Client: How does a small helical binder cover a site where alanines, leucines and a phenylalanine lie among charged side chains? The target is thiamine-phosphate synthase from Chromobacterium violaceum.

Target sequence: MPPRVEGLYAVTPDGLDDARLFALAAAALAGGARALQYRDKSGDAGRRLRQAAELQRLCRAHGALFIVNDDVELAERIGADGVHLGRDDGDIAAARRRLGADAVIGASCYDRIELARAALAAGASYVAFGAVFPSRTKPHAAAAPLSLFADAAALGANAVAIGGIAAGNAGRAVEAGADAIAVIGGLFDADDTAAAARALAGWFGAR

Starting minibinder, 74 residues: MSEEKRREFRKFAIKLVKKLQKERREAGALGRSVPFIVKQMIEMYAEFKKEFPNATDEDYVGFYDIFDEVSAEL

Consultant: It has to bury nonpolar surface without leaving charges stripped of water and unpaired. The binder's second helix lies over the patch around target Phe22, while its third runs along target Arg50, Glu54 and Arg57. All structures and outcomes here are computed predictions, not assay measurements.

Client: Is binding predicted to be tighter or looser after Glu58Asn in the binder?

Consultant: Much looser. Glu58, on the third helix, rests against target Leu49, and with asparagine no reliable binding arrangement emerges. The swap removes both length and negative charge near target Arg77, and either could matter.

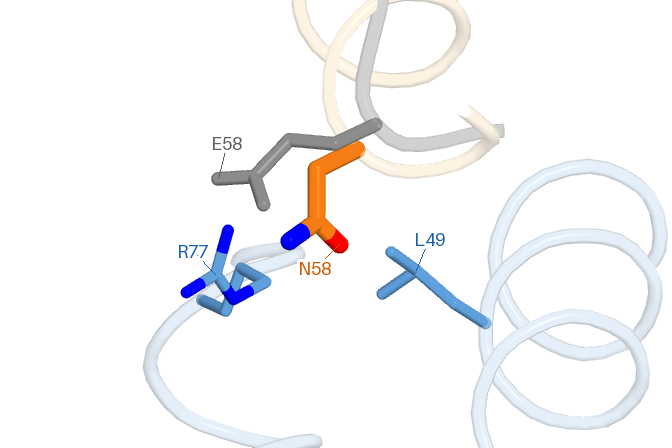
Glu58Asn beside target Leu49 and Arg77, with the old side chain gray, the new one orange and target residues blue. These views use one predicted model apiece and draw its polar contacts as dashes; the description keeps to bonds found in a majority of the models.

Client: Should the Phe67Trp variant bind less or more avidly than the running best, which is still the starting design?

Consultant: Less avidly, by prediction. Phe67 on the third helix only grazes target Arg57, and tryptophan makes no lasting target contact. Binder Met41 gains a contact with target Leu58, so the contacts alone hardly explain the decline.

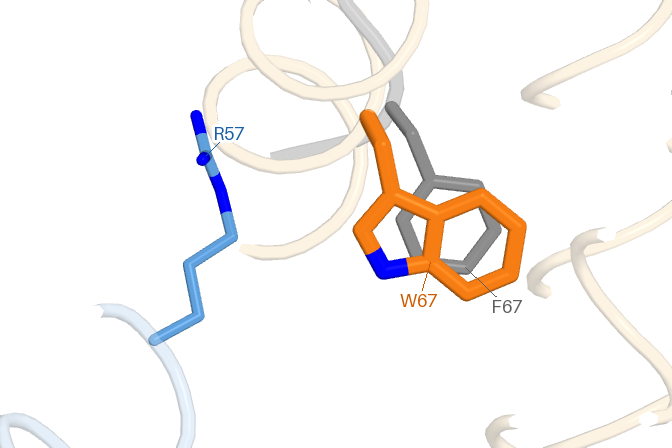
Phe67Trp shown with target Arg57.

Client: How does Tyr64Trp change predicted affinity?

Consultant: It probably lowers it. Tyr64 on the third helix lies against target Glu54 and Arg57 and hydrogen-bonds to both. Tryptophan keeps only the packing with Arg57, which suggests that its larger ring fits this space poorly.

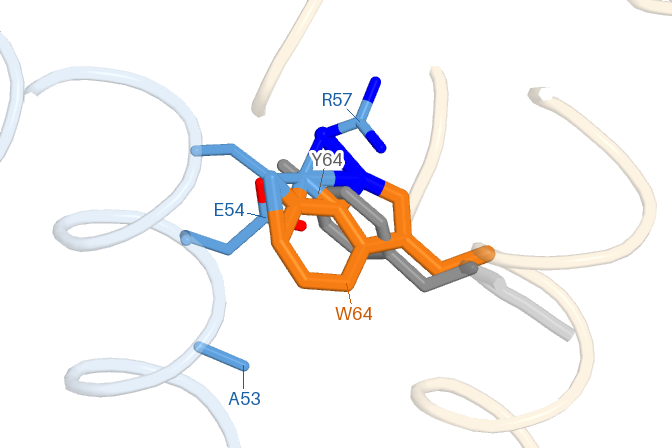
Tyr64Trp with target Ala53, Glu54 and Arg57.

Client: Tighter or looser with Tyr64Asp?

Consultant: Far looser in the prediction, with no convincing placement of the binder. Aspartate is probably too short to replace the ring's packing, and it brings a negative charge toward target Glu54.

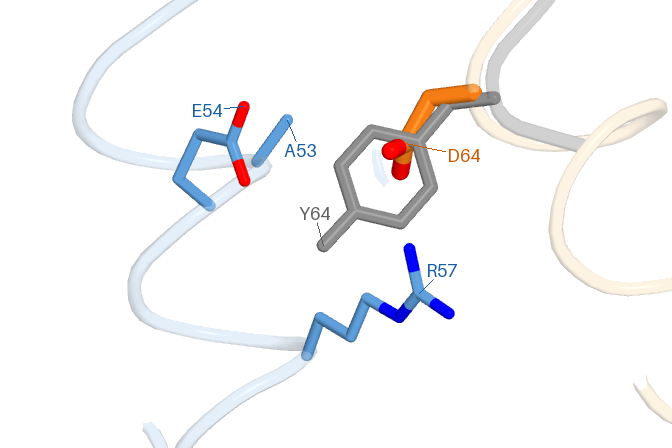
Tyr64Asp overlaid on the earlier design's pose, with target Ala53, Glu54 and Arg57.

Client: Would you expect Met44Ser to bind less or more avidly?

Consultant: Much less avidly; the modelled complex becomes uncertain. Met44, on the second helix, has no consistent target contact, so lost contacts cannot account for this. Serine's weak preference for helices might contribute.

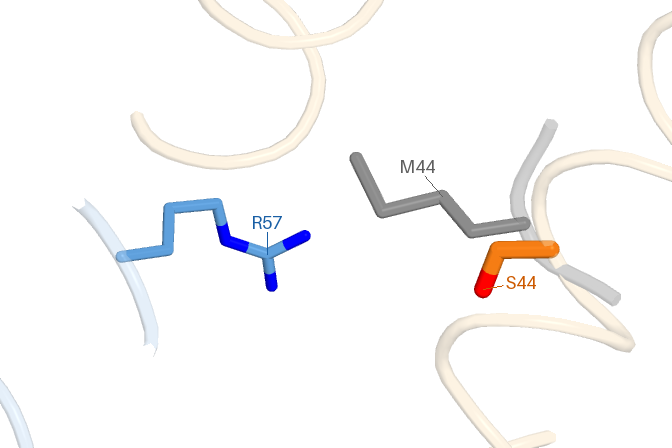
Met44Ser shown with target Arg57.

Client: What does Asp68Tyr do to affinity?

Consultant: It is predicted to lower it sharply. Asp68 on the third helix forms a salt bridge with target Arg57. A bulky, neutral tyrosine cannot supply that charge pairing, and the binder finds no dependable position.

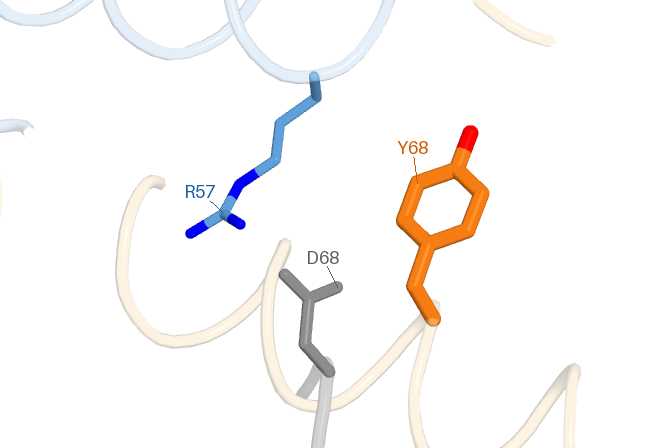
Asp68Tyr beside target Arg57.

Client: Is binding tighter or looser after Tyr45Val?

Consultant: It is predicted to be far looser. Tyr45 on the second helix leans on target Arg50, and with valine no clear binding arrangement appears. Valine probably cannot reach the arginine, and its branching is less suited to a helix.

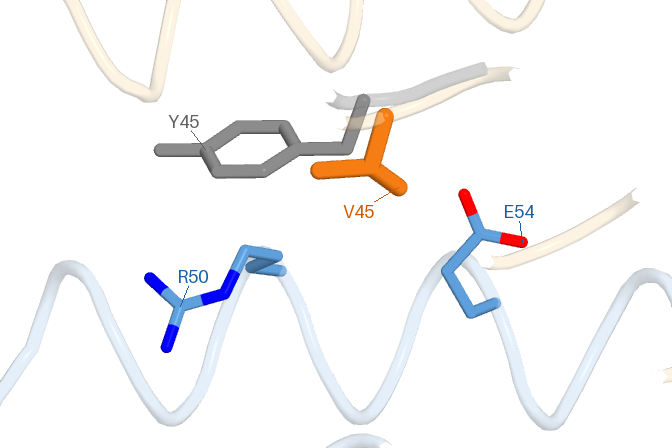
Tyr45Val with target Arg50 and Glu54.

Client: Is Asp68Gln expected to bind less or more avidly than the running best?

Consultant: Much less avidly, as computed, again without a trustworthy arrangement. Glutamine is polar and slimmer than tyrosine, yet it also gives up the salt bridge to target Arg57. Together, the two trials at this position point to the negative charge as the important feature.

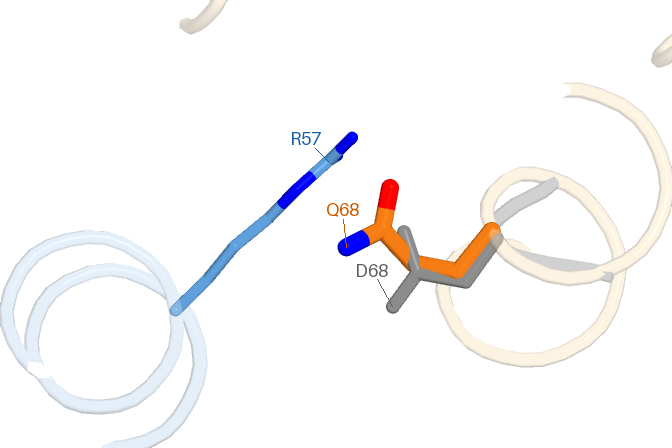
Asp68Gln overlaid on the earlier design's pose, beside target Arg57.

Client: How does Ile42Leu change predicted affinity?

Consultant: It probably raises it, and this becomes the running best. Both side chains, on the second helix, touch target Asp18, Ala19 and Phe22. Elsewhere, binder Met41 gains packing with target Leu58, and binder Tyr60 with target Glu54. Leucine's shape may let the helices settle more closely.

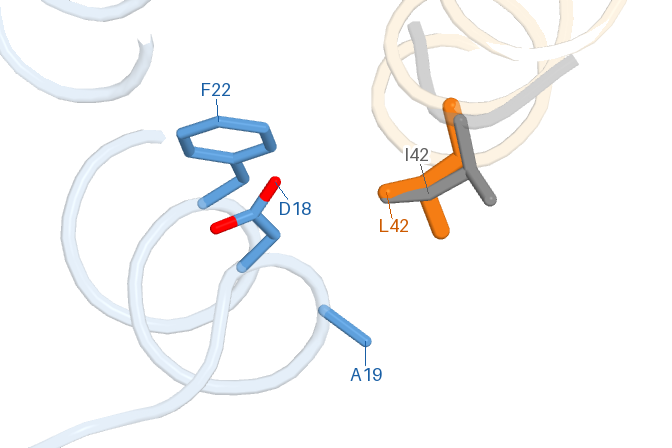
Ile42Leu with target Asp18, Ala19 and Phe22.

Client: With Leu42 carried forward, tighter or looser after Leu42Glu?

Consultant: Far looser by prediction, with no credible complex. Leucine's nonpolar contacts give way to a carboxylate that would probably be costly to bury against target Phe22 and repelled by target Asp18.

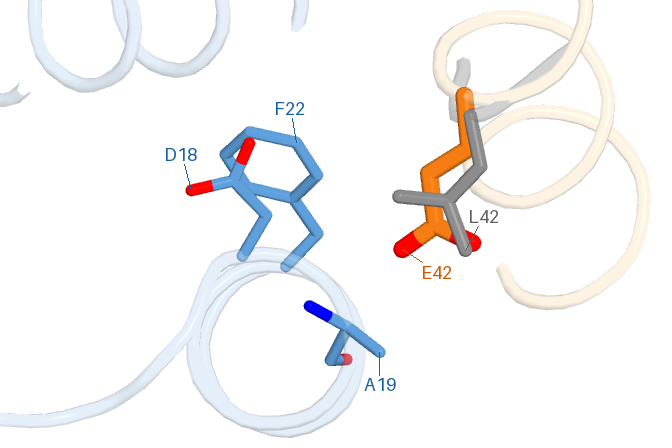
Leu42Glu overlaid on the earlier design's pose, with target Asp18, Ala19 and Phe22.

Client: Does Glu58Lys bind less or more avidly in the prediction?

Consultant: Much less avidly, and its placement is uncertain. In the running best, Glu58 only brushes target Leu49 and Arg77. Lysine may repel that arginine, and since neutral asparagine also fares badly, an acid seems preferred here.

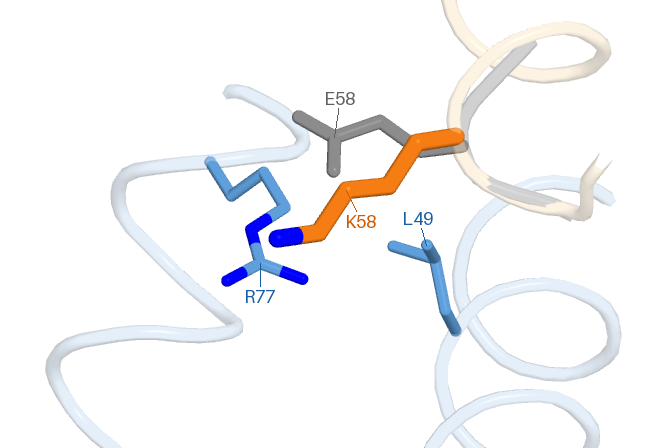
Glu58Lys overlaid on the earlier design's pose, with target Leu49 and Arg77.

Client: How does Met44Lys affect affinity?

Consultant: It is predicted to raise it, so Lys44 joins Leu42 in the running best. Where methionine has no stable partner, lysine forms a salt bridge with target Glu54. Its long, charged side chain appears to recruit an unused position into the interface.

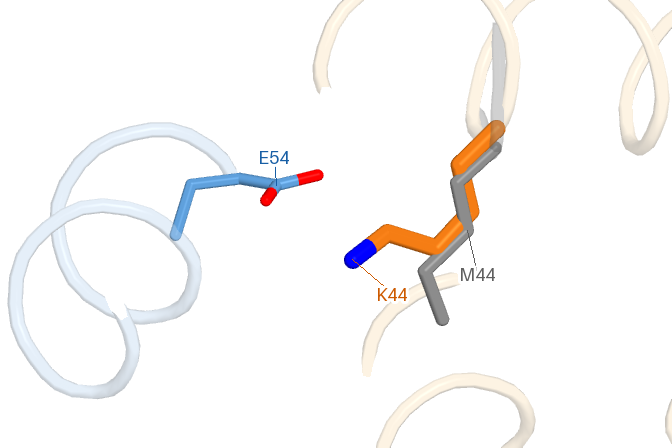
Met44Lys beside target Glu54.

Client: Tighter or looser after Leu42Arg?

Consultant: Much looser, as modelled, with no settled binding position. Arginine could in principle pair with target Asp18, but leucine also covers target Ala19 and Phe22. With both charges faring badly, this position appears to need a nonpolar side chain.

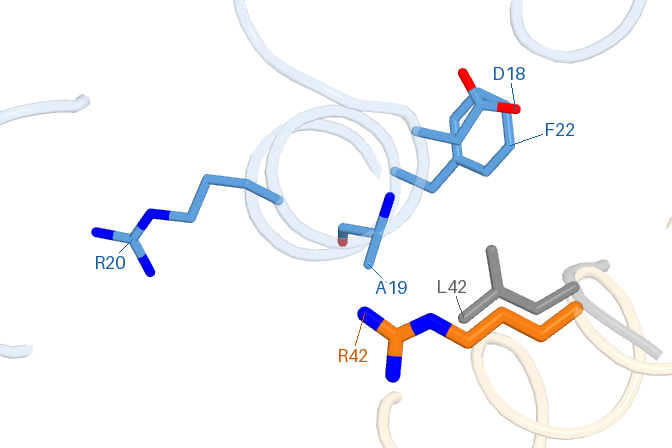
Leu42Arg overlaid on the earlier design's pose, with target Asp18, Ala19, Arg20 and Phe22.

Client: Would Val38Ser bind less or more avidly than the running best?

Consultant: Far less avidly is the prediction. Val38 on the second helix sits against target Phe22 and Ala23, while the serine variant has no reliable fit. A small hydroxyl-bearing side chain probably covers that greasy patch poorly.

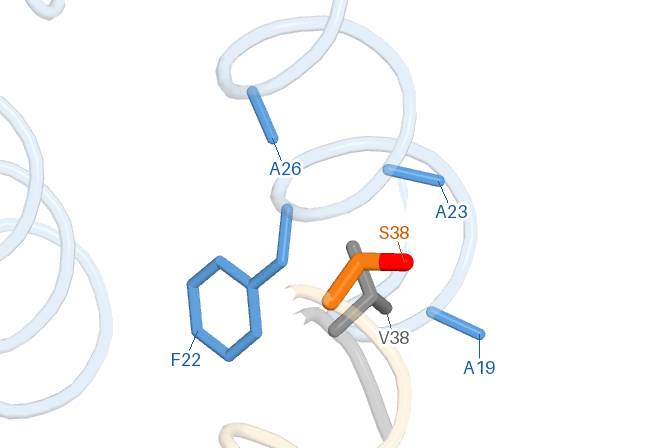
Val38Ser with target Ala19, Phe22, Ala23 and Ala26.

Client: What happens to computed affinity with Tyr60Arg?

Consultant: It falls steeply. Tyr60 on the third helix packs against target Arg50 and Glu54 and hydrogen-bonds to the latter. Arginine yields no well-defined complex. Although it might pair with Glu54, it sacrifices the ring and could repel Arg50.

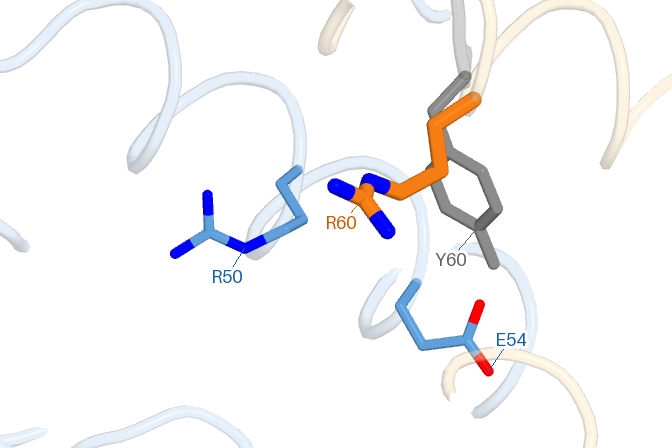
Tyr60Arg with target Arg50 and Glu54.

Client: Is binding tighter or looser after Tyr64Leu?

Consultant: Much tighter in the prediction, and Leu64 is carried forward with Leu42 and Lys44. Just before this swap, Tyr64 touches target Ala53, Glu54 and Arg57 but no longer makes its initial hydrogen bonds. Leucine retains the packing with Glu54 and Arg57. The contacts do not explain so large a gain, though a compact nonpolar group may fit better against the carbon stems of those charged residues.

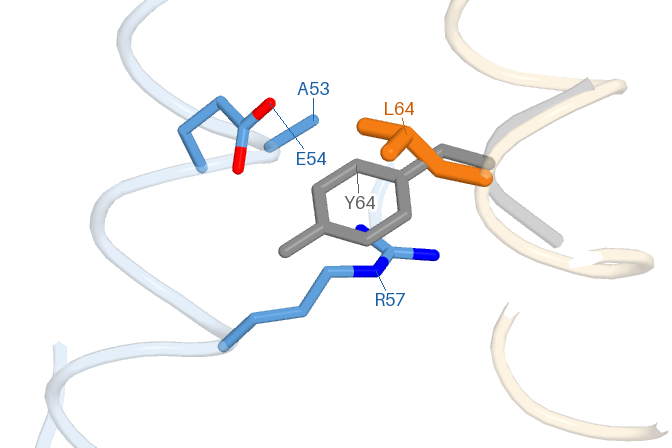
Tyr64Leu with target Ala53, Glu54 and Arg57.

Client: Is Leu64Lys expected to bind less or more avidly?

Consultant: Much less avidly, as computed. Lysine keeps leucine's contacts and adds target Ala53, but puts a positive charge close to target Arg57. Binder Val34 also loses its contact with target Ala27. Repulsion plausibly outweighs the extra packing.

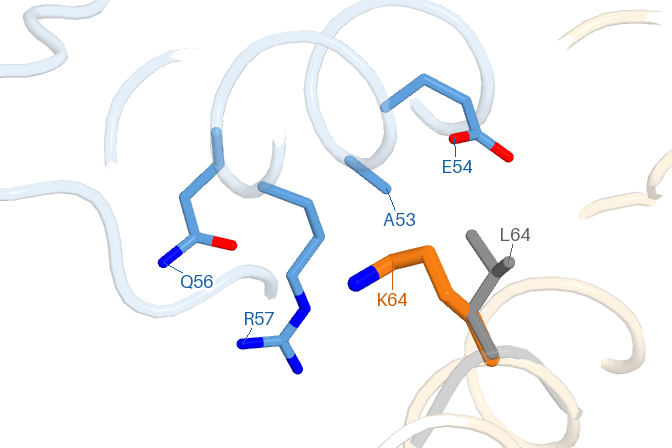
Leu64Lys with target Ala53, Glu54, Gln56 and Arg57.

Client: How does Met41Arg change predicted affinity?

Consultant: It probably lowers it, so methionine stays. Met41 on the second helix nestles against target Phe22 and Leu58. Arginine keeps Leu58 and gains a salt bridge with target Glu54, but loses Phe22. That may be a poor trade because binder Lys44 already offers Glu54 a partner.

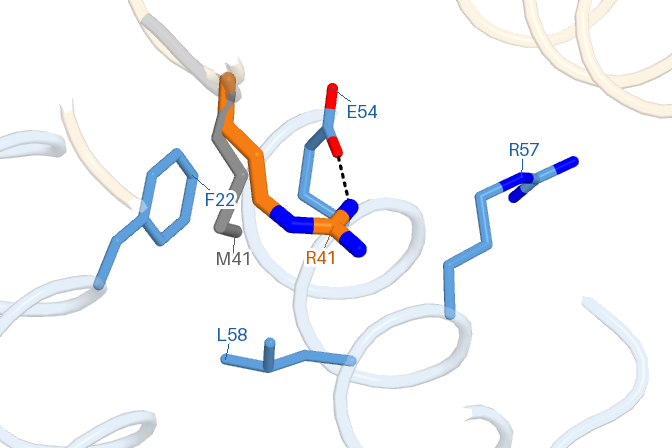
Met41Arg with target Phe22, Glu54, Arg57 and Leu58.

Client: Which design ranks highest overall?

Consultant: Ile42Leu/Met44Lys/Tyr64Leu, which is predicted to bind far better than the start and has a confidently modelled interface.

Its sequence: MSEEKRREFRKFAIKLVKKLQKERREAGALGRSVPFIVKQMLEKYAEFKKEFPNATDEDYVGFLDIFDEVSAEL

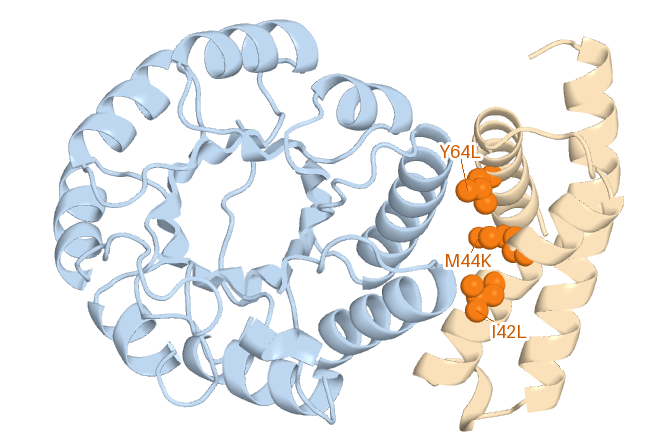
The whole final complex, with the target pale blue, the binder pale orange and the Ile42Leu/Met44Lys/Tyr64Leu side chains as orange spheres.

Client: What does this target want from a binder?

Consultant: The predictions favor nonpolar side chains around target Phe22, supplied by binder Val38, Met41 and Leu42. They favor tyrosines at binder positions 45 and 60 against target Arg50, and a compact leucine at 64 against target Glu54 and Arg57.

Around that packing, they favor complementary charges: binder Lys44 with target Glu54, binder Glu58 with target Arg77, and binder Asp68 with target Arg57. Binder Asp57 and Asp65 also form salt bridges, with target Arg50 and Arg57 respectively, and binder Val34 covers target Ala26 and Ala27, though no swap tests those positions.

They disfavor polar or charged replacements over the Phe22 patch, removing the acids at 58 and 68, losing the rings at 45 and 60, and putting either a charge or a bulky tryptophan at 64.